# Minibinder substitutions against an Enterococcus DUF4649 domain-containing protein

Target sequence: MLEIHYVKNGSKETAQYEDAKAFLASQYLEVPPFQDHYLVEEARLDGTVLELPEATIGGLFHFLTTQTK

Starting binder sequence: SLSRRDREALREIKRRLERLEREARREGGASPELYRRALEALRRLIRVPGLPREARERAERALKRAEAGRMSFDQLVGFVKRQIAYAFKQAQ

Backbone model:
Amino acid sequence: MLEIHYVKNGSKETAQYEDAKAFLASQYLEVPPFQDHYLVEEARLDGTVLELPEATIGGLFHFLTTQTK
Amino acid sequence: SLSRRDREALREIKRRLERLEREARREGGASPELYRRALEALRRLIRVPGLPREARERAERALKRAEAGRMSFDQLVGFVKRQIAYAFKQAQ
Repeated sequence: MLEIHYVKNGSKETAQYEDAKAFLASQYLEVPPFQDHYLVEEARLDGTVLELPEATIGGLFHFLTTQTK
Repeated sequence: SLSRRDREALREIKRRLERLEREARREGGASPELYRRALEALRRLIRVPGLPREARERAERALKRAEAGRMSFDQLVGFVKRQIAYAFKQAQ
């Protein structure tokens, strides 16, 4: 399970996906659910906190595309 | 599959987009000229022979949206970069 704690327009929010693939699929759309600049306060994949070089939705996307199949 | 020539074309498109992003930051926003160049990058993406079918279909829909004035510069650039990432992911 991927759990994302992010900030949207100053509000703290949480989203959950079954896996990294489900999150990536949502972001490939021409109108994705998250904007790349949203701050990511914490992301967990299967209980493990991800160490993101860039703590944004765009950074999370890049991190997951380079690490998972 | 994704040939060496296709990979090179996708990397070139990505580099062009990164340059456009830097120029937009320097200018304090995306000029019509920067938008036109981003739109050309989308058109180039669509023409890559080995682009996965799903990415090509999304890109064609995105082109219609952009031509209708319904995509910002940031949306357009982000979208193209994500299709490139998808294409490389599918080739693994």

All structures and changes in binding described here are computed predictions, not measurements.

## Arg61→Asn + Gln83→Phe

Q: Would you expect Arg61→Asn + Gln83→Phe in the binder to destabilise the complex?

A: Yes, the complex is likely much less stable, and the starting binder remains the working design. On the binder's third helix, Arg61 forms a salt bridge with target Glu30; on the fourth, Gln83 hydrogen-bonds to the backbone of target Tyr28. Asparagine lacks the charge and phenylalanine cannot make that hydrogen bond, but the candidate cannot be docked reliably, so neither is singled out.

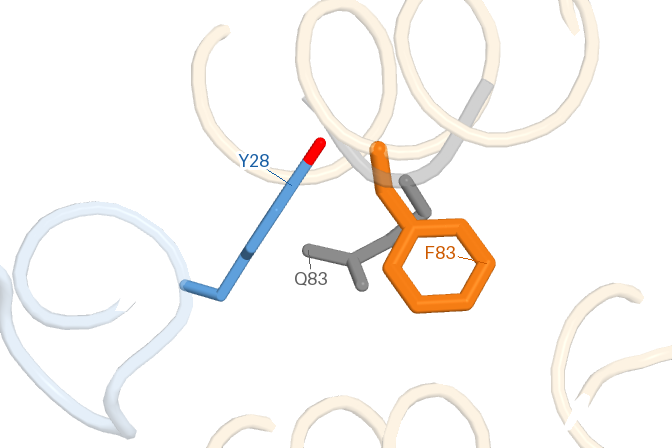
Gln83→Phe beside target Tyr28, with the old side chain gray, the new one orange and target residues blue. Each close-up shows one of several predicted models, with close polar atoms joined by dashes; only those that persist from model to model count as bonds in the text.

## Arg82→Leu + Tyr86→Ile

Q: Is the Arg82→Leu + Tyr86→Ile candidate predicted to lose affinity?

A: Yes, predicted affinity drops sharply. Binder Arg82, on the fourth helix, hydrogen-bonds to the backbone of target Gln27, lies against that residue and Phe61, and forms a salt bridge with Asp36. A turn later, binder Tyr86 rests on target Tyr28. No dependable bound structure emerges, perhaps because leucine supplies neither polar interaction and isoleucine lacks a flat ring.

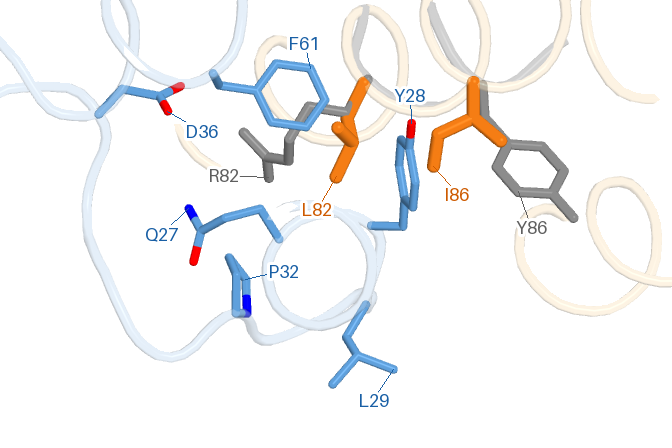
Arg82→Leu + Tyr86→Ile overlaid on the working design's pose, near target Gln27, Tyr28, Asp36 and Phe61.

## Arg58→Pro + Ala85→Glu

Q: How would you characterise the impact of Arg58→Pro + Ala85→Glu on the bound state?

A: The modelled bound state is strongly destabilised, with no clear binding position. Binder Arg58, on the third helix, leans on target Tyr28 and hydrogen-bonds to its backbone; proline cannot donate that bond and tends to distort helices. On the fourth helix, glutamate would put a charge where binder Ala85 meets the ring of target Phe61. Either could be responsible.

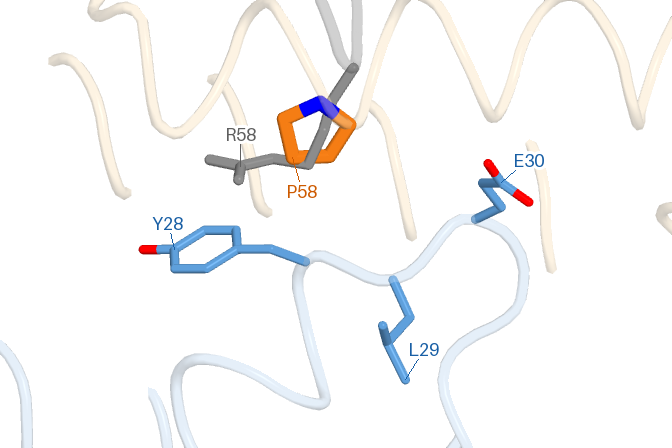
Arg58→Pro beside target Tyr28, Leu29 and Glu30.

## Glu21→Lys + Lys89→Val

Q: Is the binder predicted to bind better with Glu21→Lys + Lys89→Val?

A: Yes, better in the prediction, and this candidate becomes the working design. Near the end of the binder's fourth helix, Lys89 hydrogen-bonds to the backbone of target Thr68, whereas Val89 sits against target Thr65. A compact nonpolar group may suit threonine's methyl group. Position 21, on the first helix, makes no lasting target contact either way, although its charge reversal could contribute.

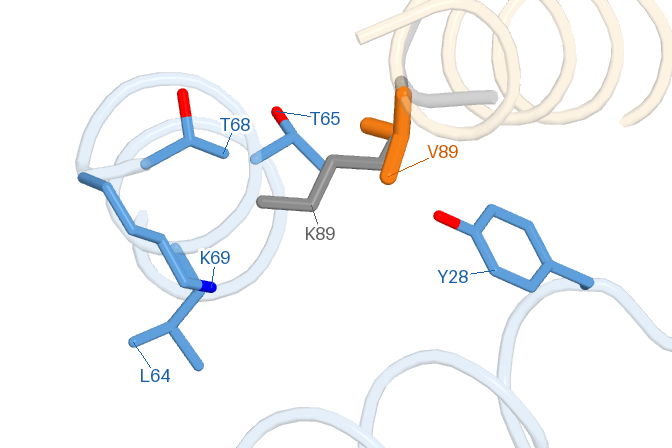
Lys89→Val near target Thr65 and Thr68.

## Ala62→Ser + Arg65→Met

Q: How does Ala62→Ser + Arg65→Met compare with the working design in predicted affinity?

A: It outperforms the working design in the prediction, and both third-helix substitutions are carried forward. Binder Arg65 lies against target Glu30 and Val31 without a salt bridge, and Met65 keeps only the Glu30 contact. Binder position 62 just grazes Glu30 as either residue. Methionine may offer similar packing without a charge to desolvate, but the contacts do not really explain the gain.

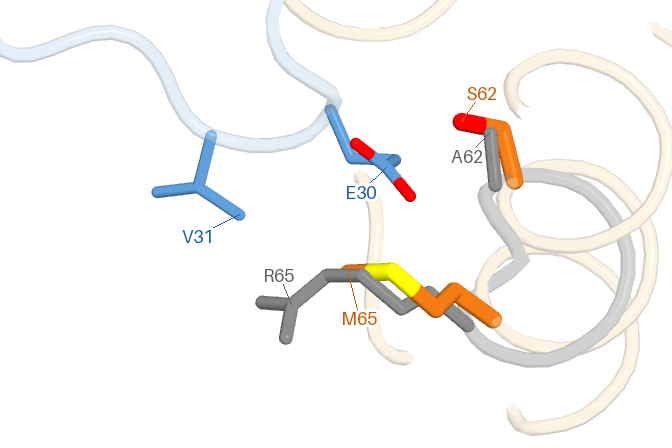
Ala62→Ser + Arg65→Met beside target Glu30 and Val31.

## Lys14→Asn + Arg58→Lys + Met71→Asn + Val89→Tyr

Q: Would you expect Lys14→Asn + Arg58→Lys + Met71→Asn + Val89→Tyr to destabilise the complex?

A: Yes, it is likely destabilised severely, and its geometry becomes uncertain. Binder Arg58 now lies against target Glu30 as well as Tyr28; lysine keeps the charge but lacks arginine's flat, hydrogen-bonding tip. Tyrosine might also crowd target Thr65. The other binder sites are peripheral: first-helix Lys14 only brushes target His62, and loop residue Met71 has no persistent partner.

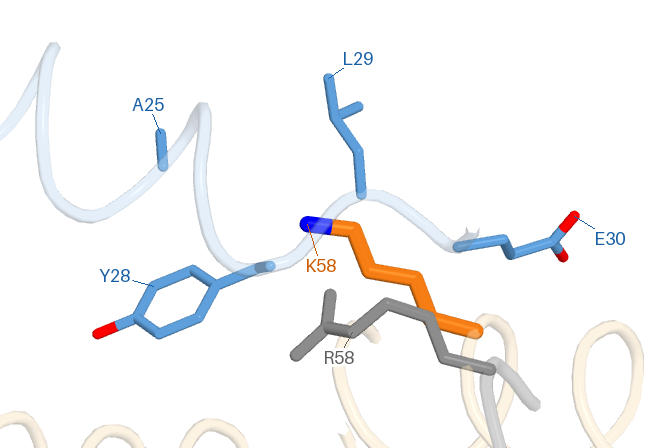
Arg58→Lys near target Tyr28, Leu29 and Glu30.

## Arg61→Lys + Phe79→Met + Gln83→Phe + Tyr86→Val

Q: Is Arg61→Lys + Phe79→Met + Gln83→Phe + Tyr86→Val predicted to cost affinity?

A: Yes, much of the predicted affinity is lost, and no convincing complex forms. Binder Phe79, on the fourth helix, covers target Leu29 and Glu30, and methionine replaces its rigid ring with a flexible chain. Lysine could still pair with Glu30, but target Tyr28 is denied both the glutamine's hydrogen bond and the tyrosine's ring. Several supports may fail together.

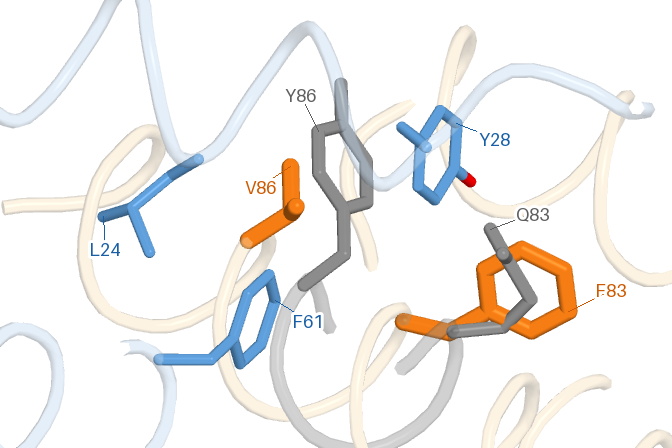
Gln83→Phe + Tyr86→Val near target Leu24, Tyr28 and Phe61.

## Met71→Tyr + Tyr86→Val

Q: What impact does Met71→Tyr + Tyr86→Val have on the bound state?

A: The computed bound state is greatly destabilised, leaving the binder without a settled position. Binder Met71 has no regular target contact to lose, so suspicion falls on position 86. Valine is short and less favorable in helices, and probably cannot cover target Tyr28 as a ring does. A clash from the new loop tyrosine remains possible.

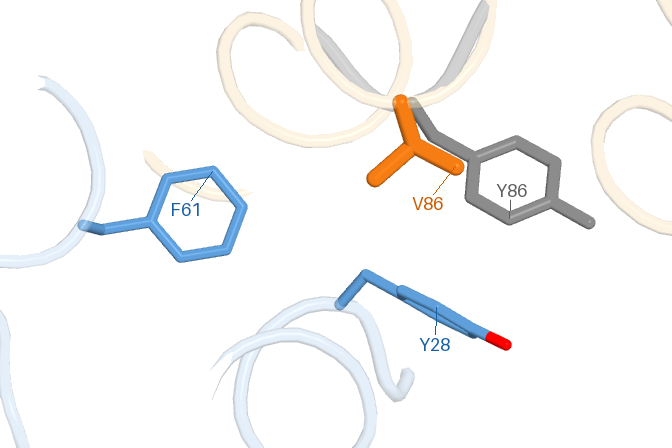
Tyr86→Val near target Tyr28 and Phe61.

## Arg58→Leu + Arg61→Val + Arg82→Met + Gln83→Ile

Q: Is binding predicted to improve with Arg58→Leu + Arg61→Val + Arg82→Met + Gln83→Ile?

A: No, predicted binding is far worse, and the arrangement of the partners is unresolved. These nonpolar side chains cannot reproduce the binder's hydrogen bonds to the backbone of target Gln27 and Tyr28, or its salt bridges to Glu30 and Asp36. Covering polar groups without giving them partners is costly, which may explain the loss.

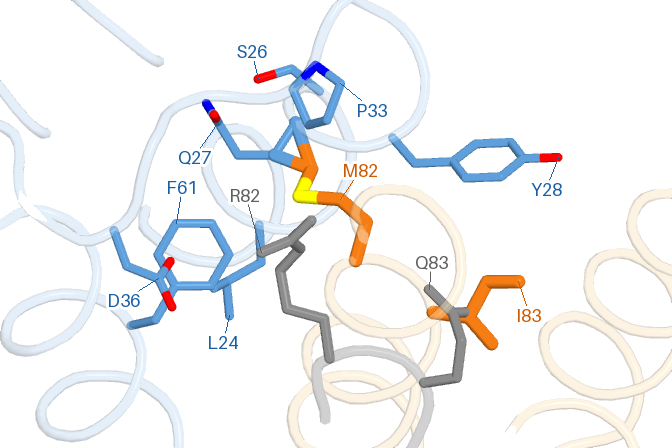
Arg82→Met + Gln83→Ile near target Gln27, Tyr28, Asp36 and Phe61.

## Arg58→Trp + Gln83→Leu

Q: Where does Arg58→Trp + Gln83→Leu stand against the working design in predicted affinity?

A: It falls far short in the prediction, with no trustworthy docking. Binder Arg58 and Gln83 reach the backbone of target Tyr28 from different helices. Leucine has no side-chain donor, and tryptophan's is fixed in a bulky ring, so both hydrogen bonds are probably lost.

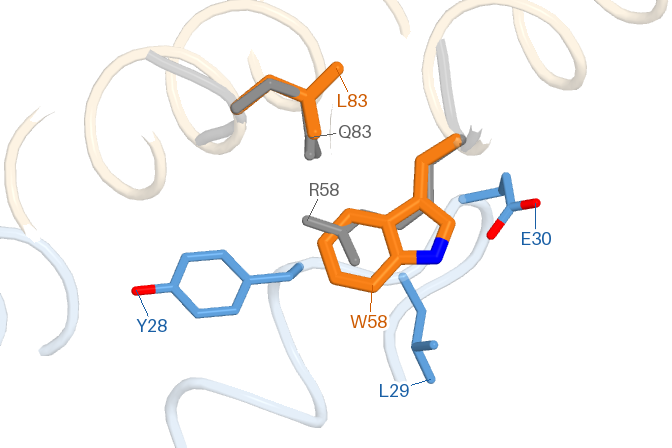
Arg58→Trp + Gln83→Leu superimposed on the working design's pose, beside target Tyr28, Leu29 and Glu30.

## Arg58→Met + Arg82→Lys

Q: Would you expect Arg58→Met + Arg82→Lys to destabilise the complex?

A: Yes, it is likely far less stable, and the binder cannot be placed with confidence. Methionine mimics the stalk of binder Arg58 but cannot hydrogen-bond to target Tyr28. Lysine at 82 keeps a charge for target Asp36, yet may be unable to reach the Gln27 backbone simultaneously. Similar length or charge appears insufficient.

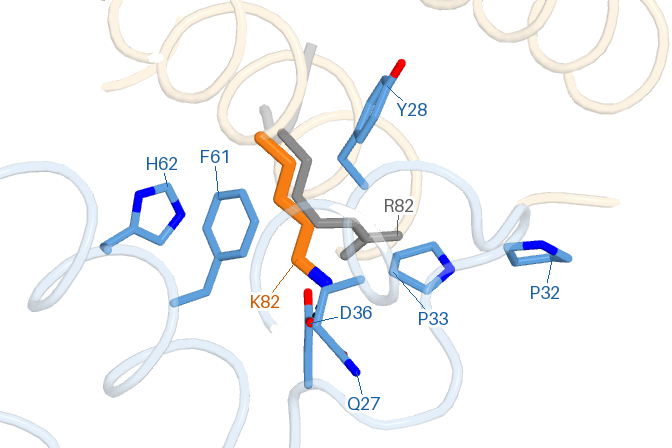
Arg82→Lys near target Gln27, Asp36 and Phe61.

## Lys14→Tyr + Ser62→Ala + Met71→Leu + Ala85→Phe

Q: Is the Lys14→Tyr + Ser62→Ala + Met71→Leu + Ala85→Phe candidate predicted to lose affinity?

A: Yes, predicted affinity falls steeply. Binder Ala85 nestles against target Phe61 and Thr65. Phe85 retains only Phe61, and binder Val89 also loses Thr65, suggesting that the larger ring pushes this end of the helix away. The other changes are marginal: binder Tyr14 no longer brushes target His62, Ala62 still skims target Glu30, and Leu71 lightly touches target Glu30 and Val31.

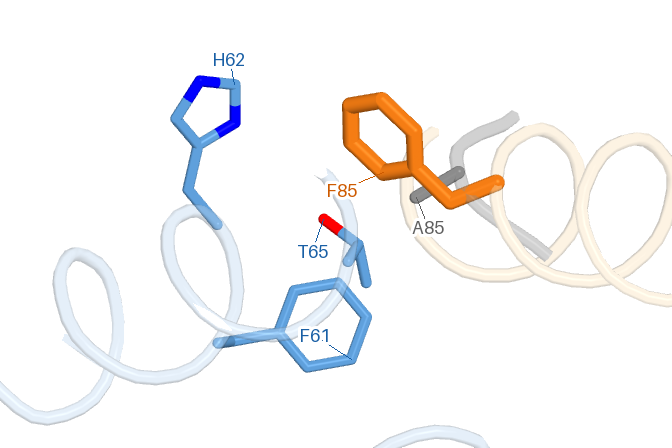
Ala85→Phe beside target Phe61, His62 and Thr65.

## Arg61→Gln + Gly78→Tyr + Gln83→His + Tyr86→Leu

Q: How would you describe the effect of Arg61→Gln + Gly78→Tyr + Gln83→His + Tyr86→Leu on the bound state?

A: The bound state is predicted to be heavily destabilised and is poorly defined. Binder Gly78, on the fourth helix, passes close to target Asp36, where tyrosine may not fit. Histidine may miss the backbone of target Tyr28, leucine removes the ring resting on that residue, and glutamine drops the charge facing target Glu30. Their contributions cannot be separated.

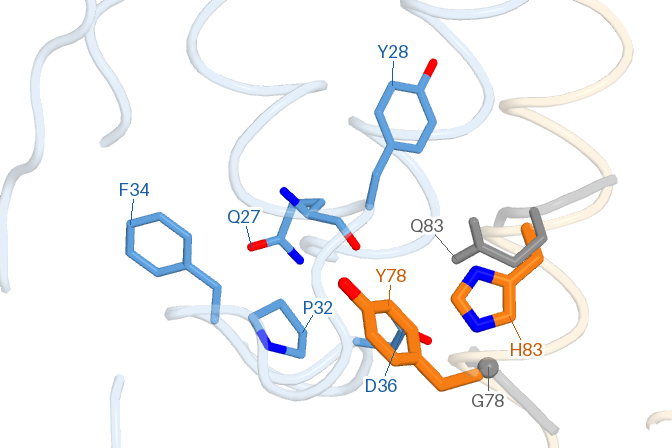
Gly78→Tyr + Gln83→His placed on the working design's pose, near target Gln27, Tyr28 and Asp36.

## Ser62→Gln + Arg82→Lys

Q: Is the binder predicted to bind better with Ser62→Gln + Arg82→Lys?

A: No, much worse in the prediction. Binder Lys82 keeps the salt bridge to target Asp36 and the packing against Gln27 and Phe61, but loses the Gln27 backbone hydrogen bond. Binder Gln62 presses more fully on target Glu30, while binder Phe79 loses target Leu29 and binder Val89 loses target Thr65. Arginine's forked tip may hold the helix in register, although the larger glutamine could also shift it.

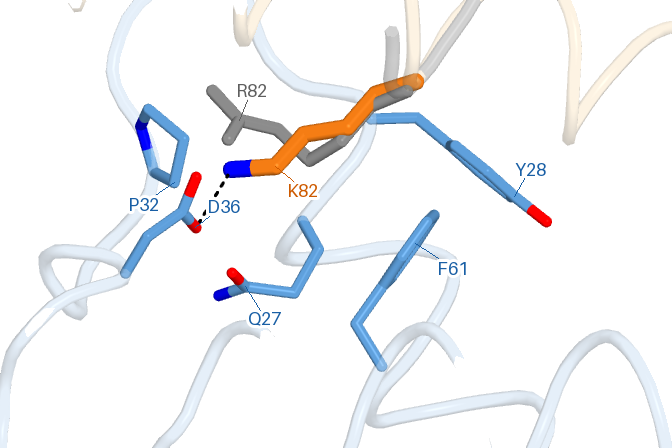
Arg82→Lys among target Gln27, Tyr28, Asp36 and Phe61.

## Ser62→Ala + Tyr86→Phe

Q: How does the predicted affinity of Ser62→Ala + Tyr86→Phe compare with the working design's?

A: The two predictions match closely, and the working design is retained. Binder Phe86 rests on target Tyr28 as tyrosine does, suggesting that the ring matters more than its hydroxyl. Binder Ala62 still grazes target Glu30, and binder Met65 gains contact with target Val31. Unless the effects cancel, the serine's hydroxyl is dispensable too.

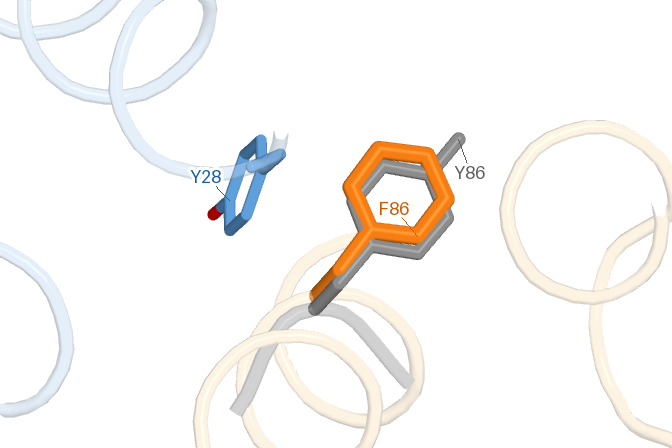
Tyr86→Phe beside target Tyr28.

## Arg5→Glu + Pro49→Glu + Arg61→Asn + Ser72→Asp

Q: Would you expect Arg5→Glu + Pro49→Glu + Arg61→Asn + Ser72→Asp to destabilise the complex?

A: No, the complex is likely stabilised, and this candidate becomes the working design. Binder Asn61 replaces the salt bridge to target Glu30 with a hydrogen bond and close packing. Binder position 5, on the first helix, and loop positions 49 and 72 have no sustained target contact before or after, but make the binder more negative and may share the credit. Since Asn61 is tolerated here, Gln83→Phe looks the likelier cause of the first candidate's loss.

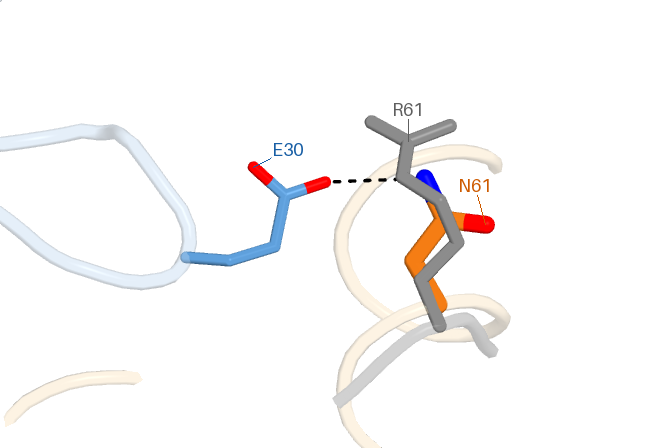
Arg61→Asn beside target Glu30.

## Arg58→Lys + Asn61→Asp + Met71→Gln + Tyr86→Trp

Q: Does Arg58→Lys + Asn61→Asp + Met71→Gln + Tyr86→Trp lower predicted affinity?

A: Yes, the predicted loss is large, and no reliable binding mode remains. Aspartate turns binder Asn61's hydrogen-bond donor into a negative charge facing target Glu30, inviting repulsion. Lysine may miss the backbone of target Tyr28, and tryptophan may be too broad to sit against that residue. Binder Met71 has only a glancing Glu30 contact to give up.

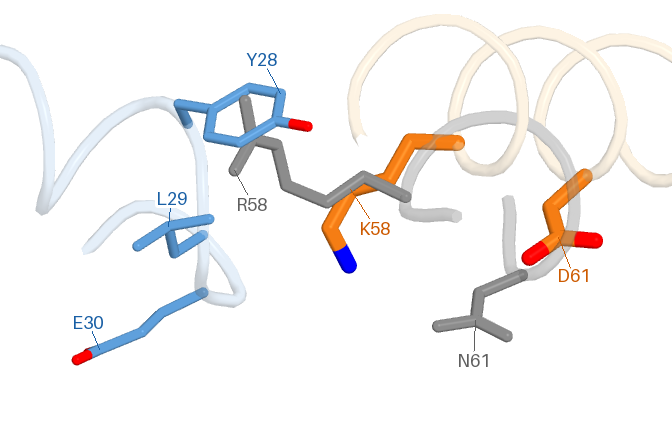
Arg58→Lys + Asn61→Asp near target Tyr28, Leu29 and Glu30.

## Ile46→Ala + Asp74→Glu + Tyr86→His + Val89→Gln

Q: What does Ile46→Ala + Asp74→Glu + Tyr86→His + Val89→Gln do to the bound state?

A: The modelled bound state is markedly destabilised, and its structure is in doubt. Histidine offers target Tyr28 a smaller, more polar ring, while glutamine removes the compact nonpolar group facing target Thr65. Binder Ile46, on the second helix, and Asp74, on the fourth, do not consistently touch the target, although trimming isoleucine could loosen the binder's fold.

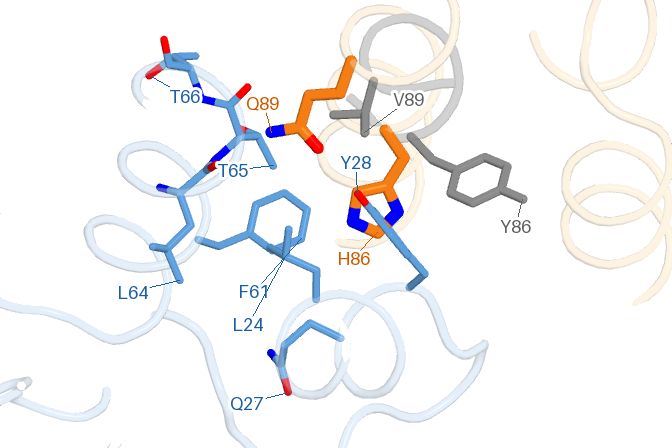
Tyr86→His + Val89→Gln laid over the working design's pose, near target Tyr28, Phe61 and Thr65.

## The resulting design

The best design carries Arg5→Glu + Glu21→Lys + Pro49→Glu + Arg61→Asn + Ala62→Ser + Arg65→Met + Ser72→Asp + Lys89→Val. It is predicted to bind far better than the starting binder, with a confidently modelled interface.

Final binder sequence: SLSREDREALREIKRRLERLKREARREGGASPELYRRALEALRRLIRVEGLPREARERAENSLKMAEAGRMDFDQLVGFVKRQIAYAFVQAQ

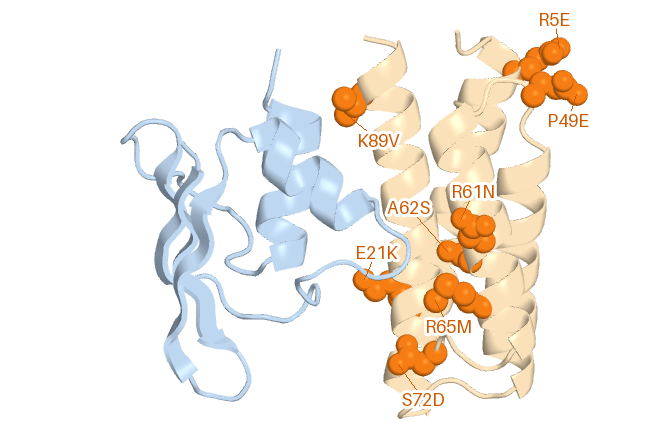
The final complex, with the target pale blue, the binder pale orange and side chains that differ from the start as orange spheres.

## What this target wants from a binder

The predictions favor hydrogen bonds to the target's backbone: binder Arg58 and Gln83 to Tyr28, and binder Arg82 to Gln27, with that arginine also pairing with target Asp36. Every candidate replacing one of these binder residues fares far worse, even with lysine for arginine, though no substitution is tested alone.

Around them, the predictions favor tyrosine or phenylalanine at binder position 86 against target Tyr28, and retaining binder Phe79 over target Leu29 and Glu30. Small nonpolar side chains suit the helix end, with binder Ala85 against target Phe61 and binder Val89 against target Thr65. Target Glu30 needs no salt bridge: a neutral donor, binder Asn61, serves in the best design.

The predictions argue against nonpolar replacements for the backbone-binding residues, aliphatic side chains at binder position 86, bulk or charge at 85, and, more tentatively, large side chains at 78 or a negative charge at 61.